The surface that this binder covered was mostly helical, with methionine, leucine and isoleucine side chains bordered by polar and charged ones. It belonged to an anti-sigma factor antagonist from an unclassified Rivularia.

Target sequence: MQTILESQKFTIVKLQNSITAANAYQIERKITTVLRENSHLNILVDLRQVEFMDSSGLMALMSSCKLAQSLQKRFSLCSVSNSLKIIIELTQLDNVFEIFESEAKYRETL

The starting design was an 86-residue helical minibinder: SKDEIIDIILRLYDSKILRFLFEAVDALQEAEQAGEEDEDGDDAEIEALEAILKYVEEEEDDDEEVRRYLKIIKERLEKRIKRDQQ

Folding the sequences together gives this model.
Amino acid sequence: MQTILESQKFTIVKLQNSITAANAYQIERKITTVLRENSHLNILVDLRQVEFMDSSGLMALMSSCKLAQSLQKRFSLCSVSNSLKIIIELTQLDNVFEIFESEAKYRETL
Amino acid sequence: SKDEIIDIILRLYDSKILRFLFEAVDALQEAEQAGEEDEDGDDAEIEALEAILKYVEEEEDDDEEVRRYLKIIKERLEKRIKRDQQ
């Protein structure tokens, strides 16, 4: 068990500012490039510095999560704002996204 | 399943319901940033949630999976609104 965990590394993608229709495609490409090209099985998207997200941003995260599932990679979010948590709960995305309060809490699961 | 939920939401992207959900997020984010003692933020959250509930109640779709998903959204909205009105 411990030997397997030590061989695993995770990749963190830190997003910032606003994620809207203007940049959602670029954000999705960044995440999916990491998913396809990085050998790590564990990918964390850190939203701590994201001040605003609209439906385009959420769609980018859902599409990235779907790709991660197809690649058998663990896709997780951390530091999700309270307002975005409400949307996630209303849409049942709380059954889709694995969400941690912080990067530190995520690291405890590795 | 996660794939089923994602696939349903992706099919709804061109519907008005996802846009109304994000109008609610925008109102909620404005309320959080305002953080004012006059409590306009709480009223904005309730108004946004009630607008989404009204839209979901009026939405009709021939797809049985979409109808089931809308019913779950409605139930979660109703619970959230009741909790916030305490």
């Amino acid at each position: 068990m411990q030997t397997i965990l030590e061989s695993q590394k995770f990749t963190i993608v830190k997003l910032q500012n606003s994620i809207t229709a203007a940049n959602a495609y670029q954000i999705e490409r960044k995440i999916t490039t990491v998913l396809r090209e990085n050998s790590h099985l564990n990918i964390l998207v850190d939203l701590r510095q994201v001040e605003f997200m609209d439906s385009s941003g959420l769609m980018a995260l859902m599409s990235s999560c779907k790709l991660a599932q197809s690649l058998q990679k663990r896709f997780s979010l951390c530091s999700v704002s309270n307002s975005l948590k409400i949307i996630i709960e209303l849409t049942q995305l709380d059954n889709v996204f694995e969400i941690f309060e912080s990067e530190a809490k995520y690291r405890e699961t590795l | 399943s996660k794939d089923e939920i994602i696939d349903i939401i992706l099919r709804l992207y061109d519907s008005k319901i996802l846009r109304f959900l994000f109008e609610a997020v925008d109102a909620l984010q404005e309320a959080e940033q305002a953080g004012e003692e006059d409590e306009d933020g709480d009223d904005a959250e309730i108004e946004a949630l009630e607008a989404i509930l009204k839209y979901v109640e009026e939405e009709e779709d021939d797809d049985e999976e979409v109808r089931r998903y809308l019913k779950i959204i409605k139930e979660r909205l109703e619970k959230r609104i009741k909790r916030d009105q305490q």

None of these binders was made or tested, so every structure and binding effect here is a prediction. Each variant added mutations to the baseline, the best binder up to that point, and was compared with it.

## Variant 1: K2F, E45Q, R76S

We begin with the binder's Lys2, which rested on target Gln69 and Val96, and its Glu45, which grazed target Ile86. Its Arg76 hydrogen-bonded to the target's Glu89 backbone, touched Leu90 and Gln92, and made a salt bridge with Asp94.

Computed binding held about level, so the baseline stayed. Phe2 met target Asn95, Gln45 still grazed Ile86, and Ser76 hydrogen-bonded to Gln92 and the Leu90 backbone. A new salt bridge from binder Arg83 to target Glu89 may have offset the lost one.

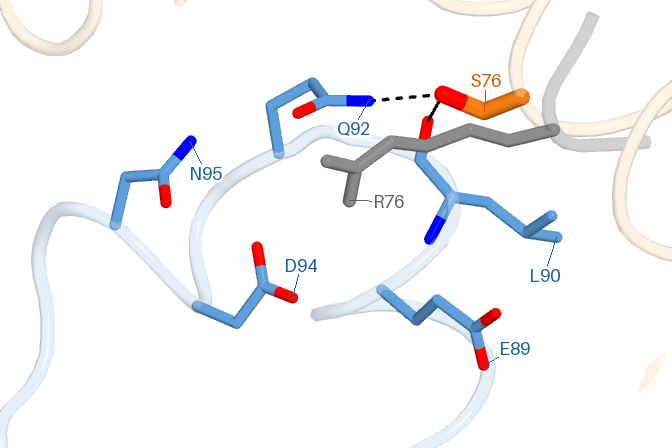
R76S near Glu89, Leu90, Gln92 and Asp94, with the old side chain gray, the new one orange and target residues blue. Each close-up shows one of several predicted models, with close polar atoms joined by dashes; the text follows the consensus of the predictions, so the two can differ.

## Variant 2: K2S, F22K, R80F

Besides Lys2, this variant changed Phe22, which lay against target Asp54, Ser55, Leu58 and Ile87, and Arg80, which touched Ile86. The predicted effect was negative, and the binder could not be placed reliably. A charge beside Leu58 and Ile87 was one plausible cause.

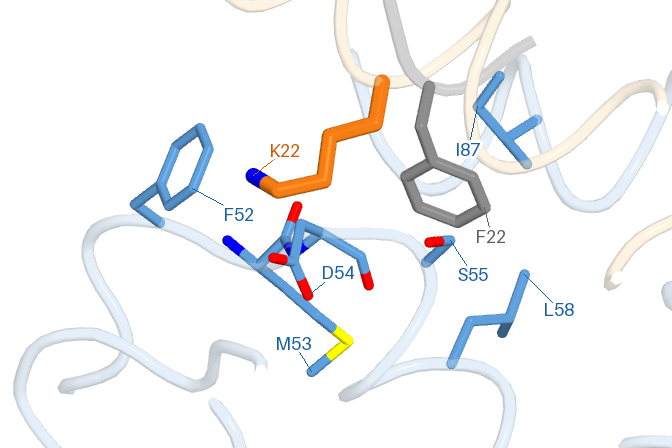
F22K laid onto the baseline pose, near target Asp54, Ser55, Leu58 and Ile87.

## Variant 3: F22K, L28V, E32R

F22K returned in different company: Leu28 had leaned on target Ile86, and Glu32 had brushed Asn82 and Ser83. Computed binding went down, again without a trustworthy pose. Suspicion fell on the shared lysine, though neither variant isolated it.

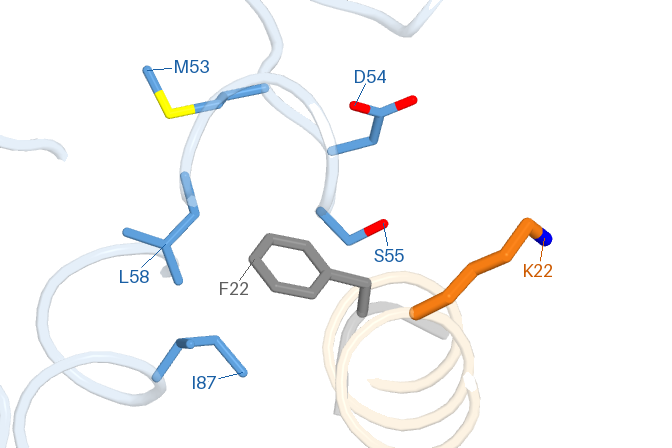
F22K overlaid on the baseline pose, beside target Met53, Leu58 and Ile87.

## Variant 4: I6V, Y13W, I72W

On the target, Ile6 had touched Lys66 and Val96, Tyr13 had touched Met59, and Ile72 had touched Gln92. These mutations had a negative predicted effect and left the binder's placement uncertain. Two tryptophans may have been too bulky.

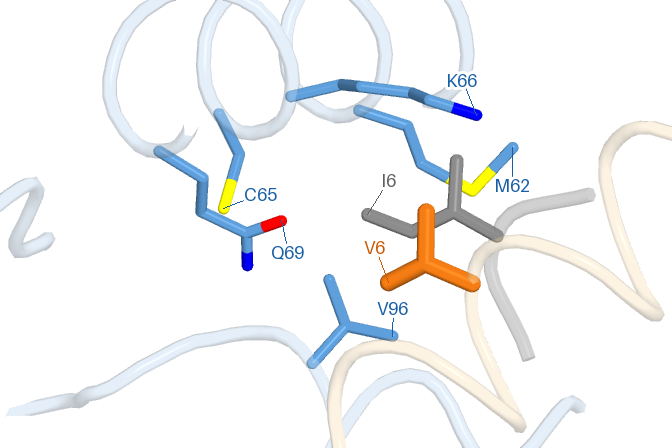
I6V near target Met62, Cys65, Lys66 and Val96.

## Variant 5: L18V, V25F, D26F

All three sites lay on binder helix 2. Leu18 contacted target Ser55, Val25 sat against Ser83 and Ile87, and Asp26 only skimmed Phe52.

Computed binding went up sharply, and this became the baseline. Phe26 nestled among target Met53, Asp54, Ser55, Leu58, Leu84 and Ile87, while Phe25 covered Ile87, Leu90 and Thr91. Val18 had no lasting contact, and binder Phe22 gave up several partners that Phe26 now touched. The new rings probably buried hydrophobic surface that a small valine and a charged aspartate had covered poorly.

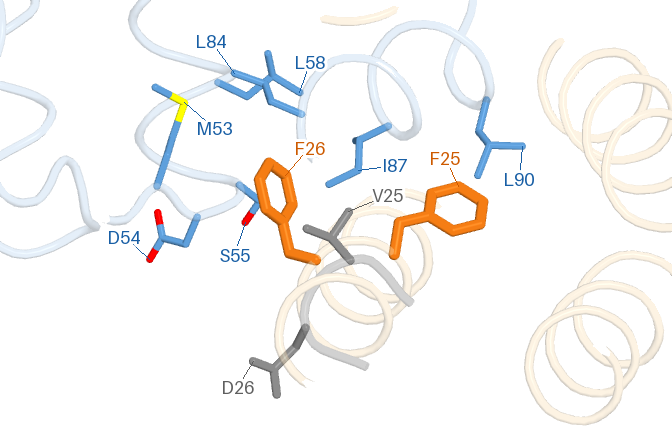
D26F and V25F near target Met53, Leu58, Leu84, Ile87 and Leu90, with the old binder laid onto the new pose.

## Variant 6: I9A, Y13F, K16P

Ile9 lay against target Met62 and Leu93, Tyr13 touched Met59 and hydrogen-bonded to Ser55, and Lys16 had no regular partner. The predicted effect was strongly negative. Ala9 scarcely reached Met62, and Phe13 touched Met59 and Met62 but lacked the hydrogen bond. Lost packing could explain this, and Pro16, though off the interface, may have disturbed helix 2.

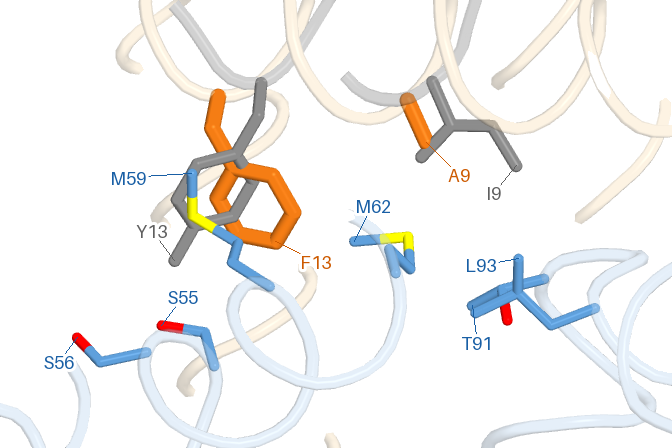
Y13F and I9A near target Ser55, Met59, Met62 and Leu93.

## Variant 7: F26W, I72Y, L77F

Phe26 occupied the patch around target Leu58 and Leu84, while Ile72 touched Gln92 and Leu77 touched Leu90. With all three enlarged, computed binding went down steeply, and no dependable pose emerged. Crowding was possible, but there were no reliable contacts to confirm it.

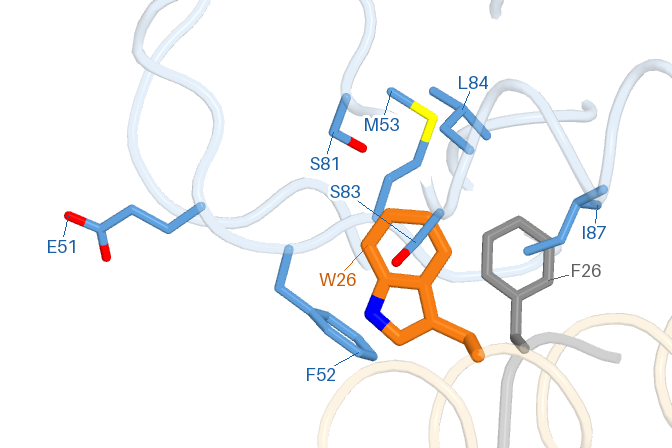
F26W near target Phe52, Met53, Leu84 and Ile87.

## Variant 8: A48G, R76N

Ala48 made no stable target contact, whereas Arg76 still reached target Glu89, Leu90, Gln92 and Asp94. The predicted effect was positive, and both mutations were carried forward. Asn76 lost the salt bridge but hydrogen-bonded to Gln92 and to the backbones of Glu89 and Leu90. A short amide seemed well suited to the end of this target helix, although Gly48 may have contributed.

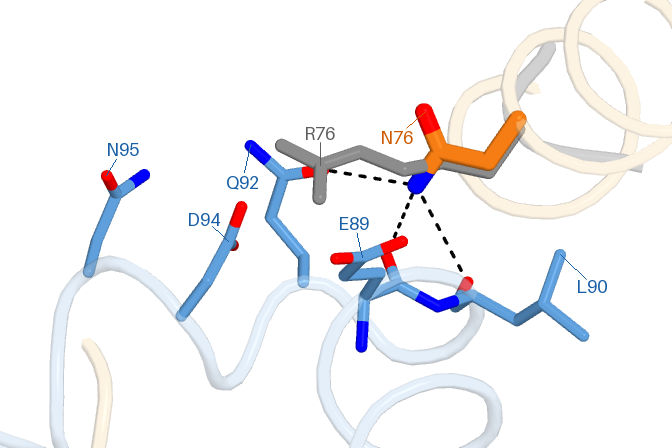
R76N near target Glu89, Leu90, Gln92 and Asp94.

## Variant 9: K2A, I6L, D84L

By now Lys2 touched target Gln69, and Ile6 touched Cys65, Lys66, Gln69 and Val96. Asp84 had no consistent partner.

Computed binding went up, and all three mutations joined the baseline. Leu6 reached target Met62 while keeping Cys65, Lys66 and Val96. Ala2 made only glancing contacts, and the binder's Leu84 none that lasted. Nearby, binder Ile5 picked up target Gln92 and Asn95, although Tyr13 lost its bond to Ser55. Leucine's different branching may have seated helix 1 better.

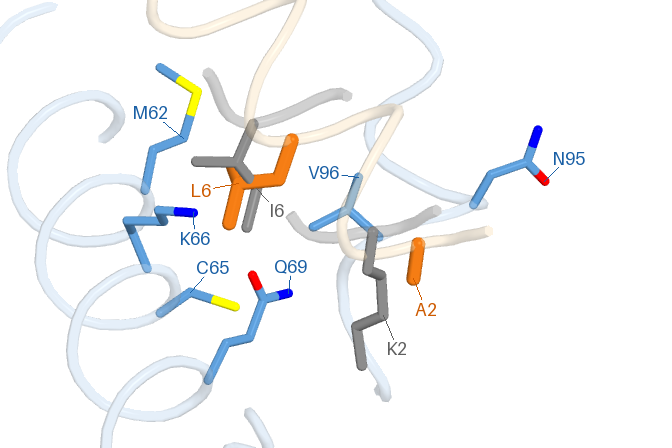
I6L and K2A near target Met62, Cys65, Lys66, Gln69 and Val96.

## Variant 10: L10F, I73V

Leu10 rested on target Met59, Met62 and Lys66, and Ile73 on Thr91. The pair had a large negative predicted effect. Phe10 added target Ser63, but Val73 left Thr91, and binder Asp3 let go of target Gln69. The ring may have nudged helix 1 while the shorter valine left a gap.

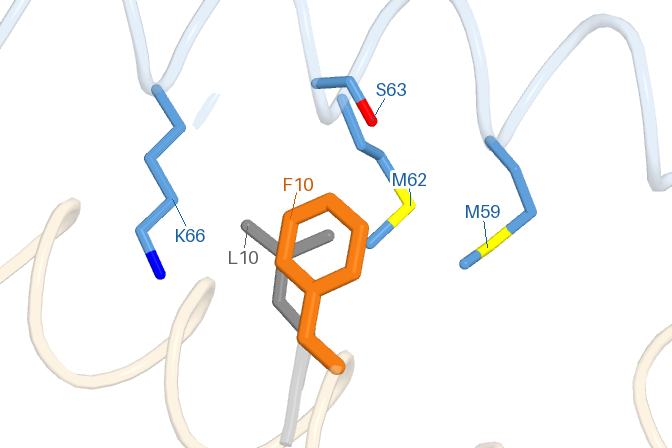
L10F near target Met59, Met62, Ser63 and Lys66.

## Variant 11: F26K, L49Y, L77F

Phe26 sat in its largely hydrophobic patch, while Leu49 and Leu77 just brushed target Leu90. Computed binding went far down, and the pose shifted. Tyr49 and Phe77 both pressed against Leu90, but Lys26 held none of the phenylalanine's contacts. Vacating that patch probably outweighed the added packing.

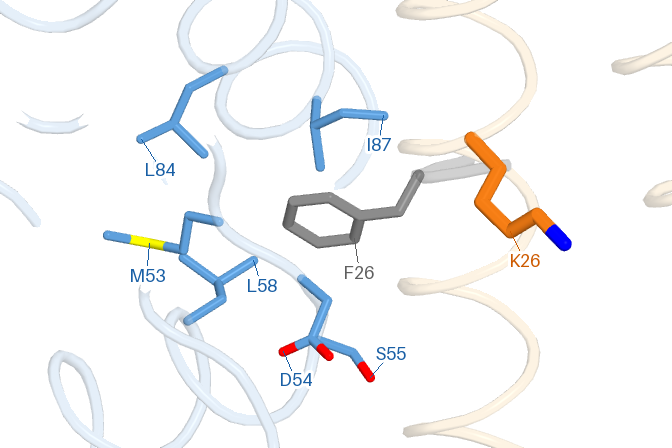
F26K near target Met53, Leu58, Leu84 and Ile87.

## Variant 12: E30L, I73V

Glu30 lay against target Phe52, and Ile73 against Thr91. Here the predicted effect was negative. Leu30 hardly reached Phe52, and Val73 again lost Thr91, so looser packing at either site could have been responsible. A more hydrophobic side chain did not guarantee a closer fit.

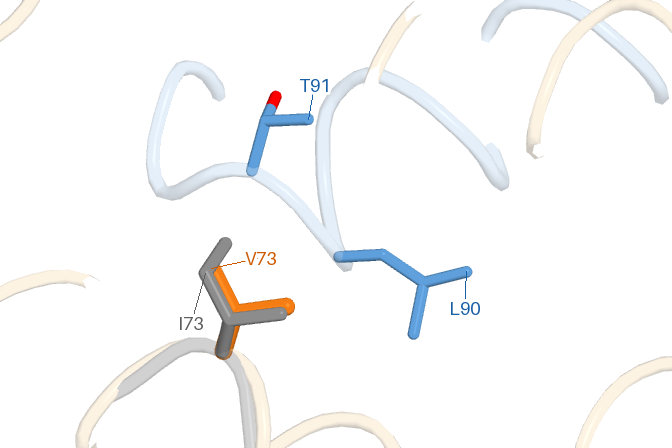
I73V near target Leu90 and Thr91.

## Variant 13: D7E, Q29M

Asp7 formed a salt bridge with target Lys66, and Gln29 stretched across Ser83, Ile86 and Ile87. Computed binding was essentially unchanged, and neither mutation was kept. Glu7 and Met29 preserved those contacts, suggesting that charge mattered at the first site and reach at the second.

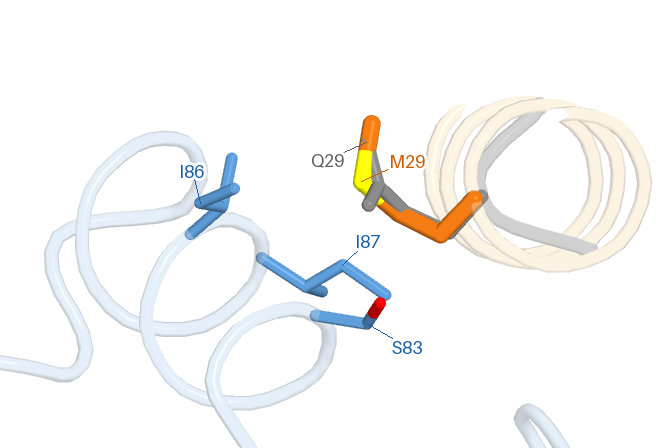
Q29M near target Ser83, Ile86 and Ile87.

## Variant 14: L6K, N76K, R83Q

Leu6 lay among target Met62, Cys65, Lys66 and Val96. Asn76 bonded to the target backbone at Glu89 and Leu90, and Arg83 grazed Glu89. Computed binding went down. Lys6 kept only Val96, Lys76 lost the backbone bonds, and Gln83 had no lasting partner. The lysines apparently replaced neither the leucine's packing nor the amide's geometry.

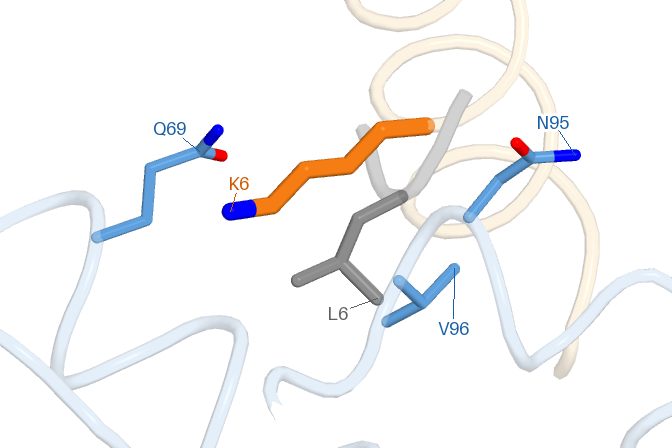
L6K near target Gln69, Asn95 and Val96, with the old binder laid onto the new pose.

## Variant 15: I9A, E23D

Ile9 contacted target Leu93, and Glu23 only skimmed Ser55. The predicted effect was negative, and by a wide margin. Asp23 gained a hydrogen bond to Ser55, but Ala9 lost Leu93, and binder Ile73 came off target Thr91. As in variant 6, alanine probably left hydrophobic space unfilled.

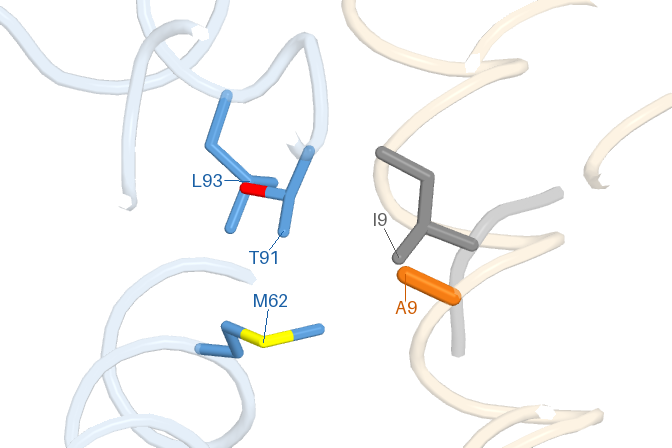
I9A near target Met62, Thr91 and Leu93.

## Variant 16: D3E, L10F

Asp3 hydrogen-bonded to target Gln69, and Leu10 touched Met59, Met62 and Lys66. Together these mutations sent computed binding down. Glu3 still touched Gln69 but without the hydrogen bond, and Phe10 again added Ser63. Both Phe10 variants lost that bond, and the extra contact apparently compensated in neither.

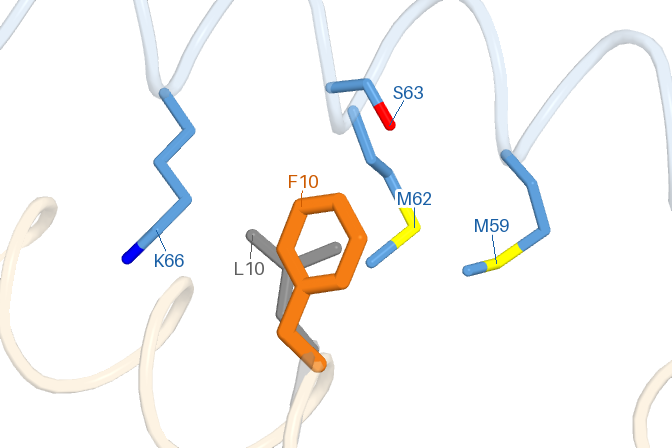
L10F beside target Met59, Met62, Ser63 and Lys66.

## Variant 17: E23D, D38E

Glu23 lightly touched target Ser55, while Asp38, in a binder loop, had no regular partner. The predicted effect was about neutral, and the baseline stood. Asp23 again bonded to Ser55, to no evident benefit. That made I9A the likelier cause of the drop in variant 15.

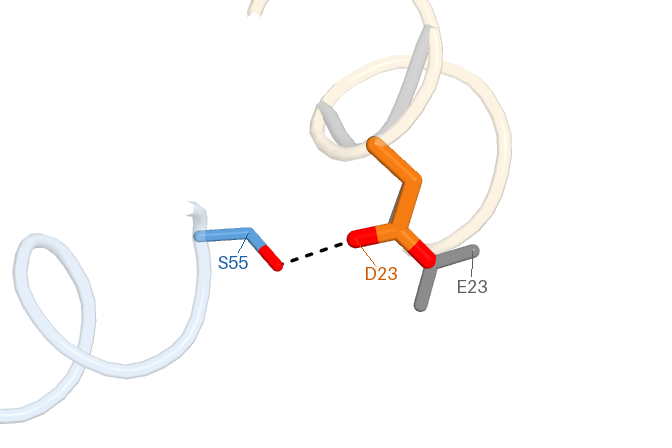
E23D beside target Ser55.

## Variant 18: L6D, F26Y, Q29V

Leu6 sat between target Met62 and Val96, Phe26 lay by Leu58 and Leu84, and Gln29 crossed Ser83, Ile86 and Ile87.

Computed binding went down a long way. Val29 kept the same partners, and Tyr26 bonded to the target backbone at Met53 and Asp54 but lost Leu84. Asp6 retained only Val96, while the binder's Asp3 and Asp7 lost their links to target Gln69 and Lys66. A charge at position 6 may have loosened helix 1, though the tyrosine could share the blame.

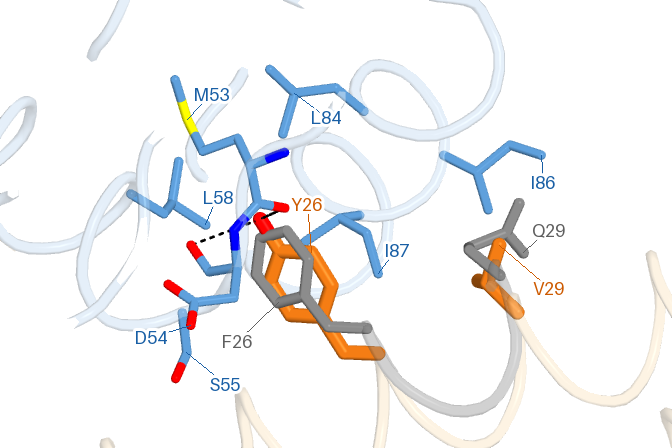
F26Y and Q29V near target Met53, Asp54, Leu84, Ile86 and Ile87.

## Variant 19: L10I, N76H

Leu10 spanned target Met59, Met62 and Lys66, and Asn76 held the backbone of Glu89 and Leu90. A strongly negative predicted effect followed. Ile10 lost both methionines, and His76 bonded to target Gln92 but no longer to the backbone. Isoleucine's branching or the bulkier ring may each have spoiled a close fit.

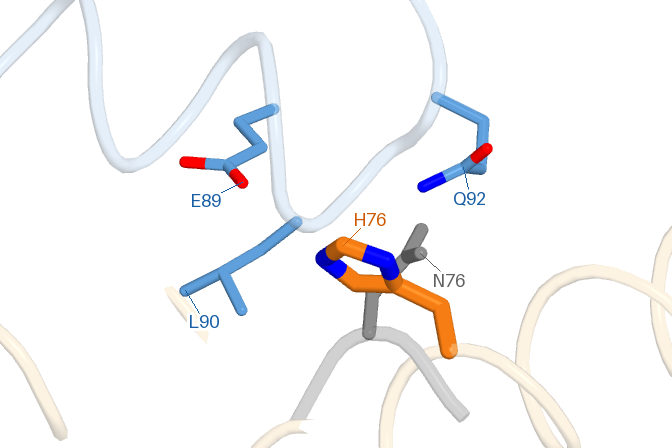
N76H near target Glu89, Leu90 and Gln92.

## What the predictions favored

The best design was variant 9, carrying K2A, I6L, L18V, V25F, D26F, A48G, R76N and D84L. Its computed binding was far above that of the start, and its interface was predicted with confidence.

Final sequence: SADEILDIILRLYDSKIVRFLFEAFFALQEAEQAGEEDEDGDDAEIEGLEAILKYVEEEEDDDEEVRRYLKIIKENLEKRIKRLQQ

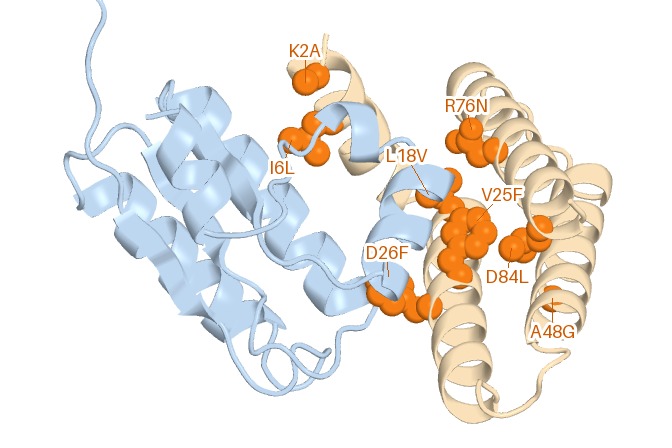
The final complex, with the target pale blue, the binder pale orange and side chains that differ from the start as orange spheres.

Because mutations always came in groups, the preferences at single positions remain inferences. On binder helix 2, the predictions favored phenylalanines at 25 and 26, covering the target's hydrophobic surface around Leu58, Leu84, Ile87 and Leu90, with Phe22 alongside. On helix 1 they favored aliphatic side chains of particular shapes: Leu6 against target Met62 and Val96, Ile9 against Leu93, and Leu10 across Met59 and Met62. On helix 4 they favored Ile73 against target Thr91, and a short amide at 76 to bond with the backbone of Glu89 and Leu90. At the rim, the binder's Asp3 and Asp7 paired with target Gln69 and Lys66.

The changes to avoid, by these predictions, were charges at binder positions 6, 22 and 26, smaller side chains at 9 and 73, and replacements for Leu10 or Phe26, even similar ones. An extra hydrogen bond or a larger ring was no assurance of better computed binding, which tended to reward snug hydrophobic packing with the surrounding polar contacts left intact.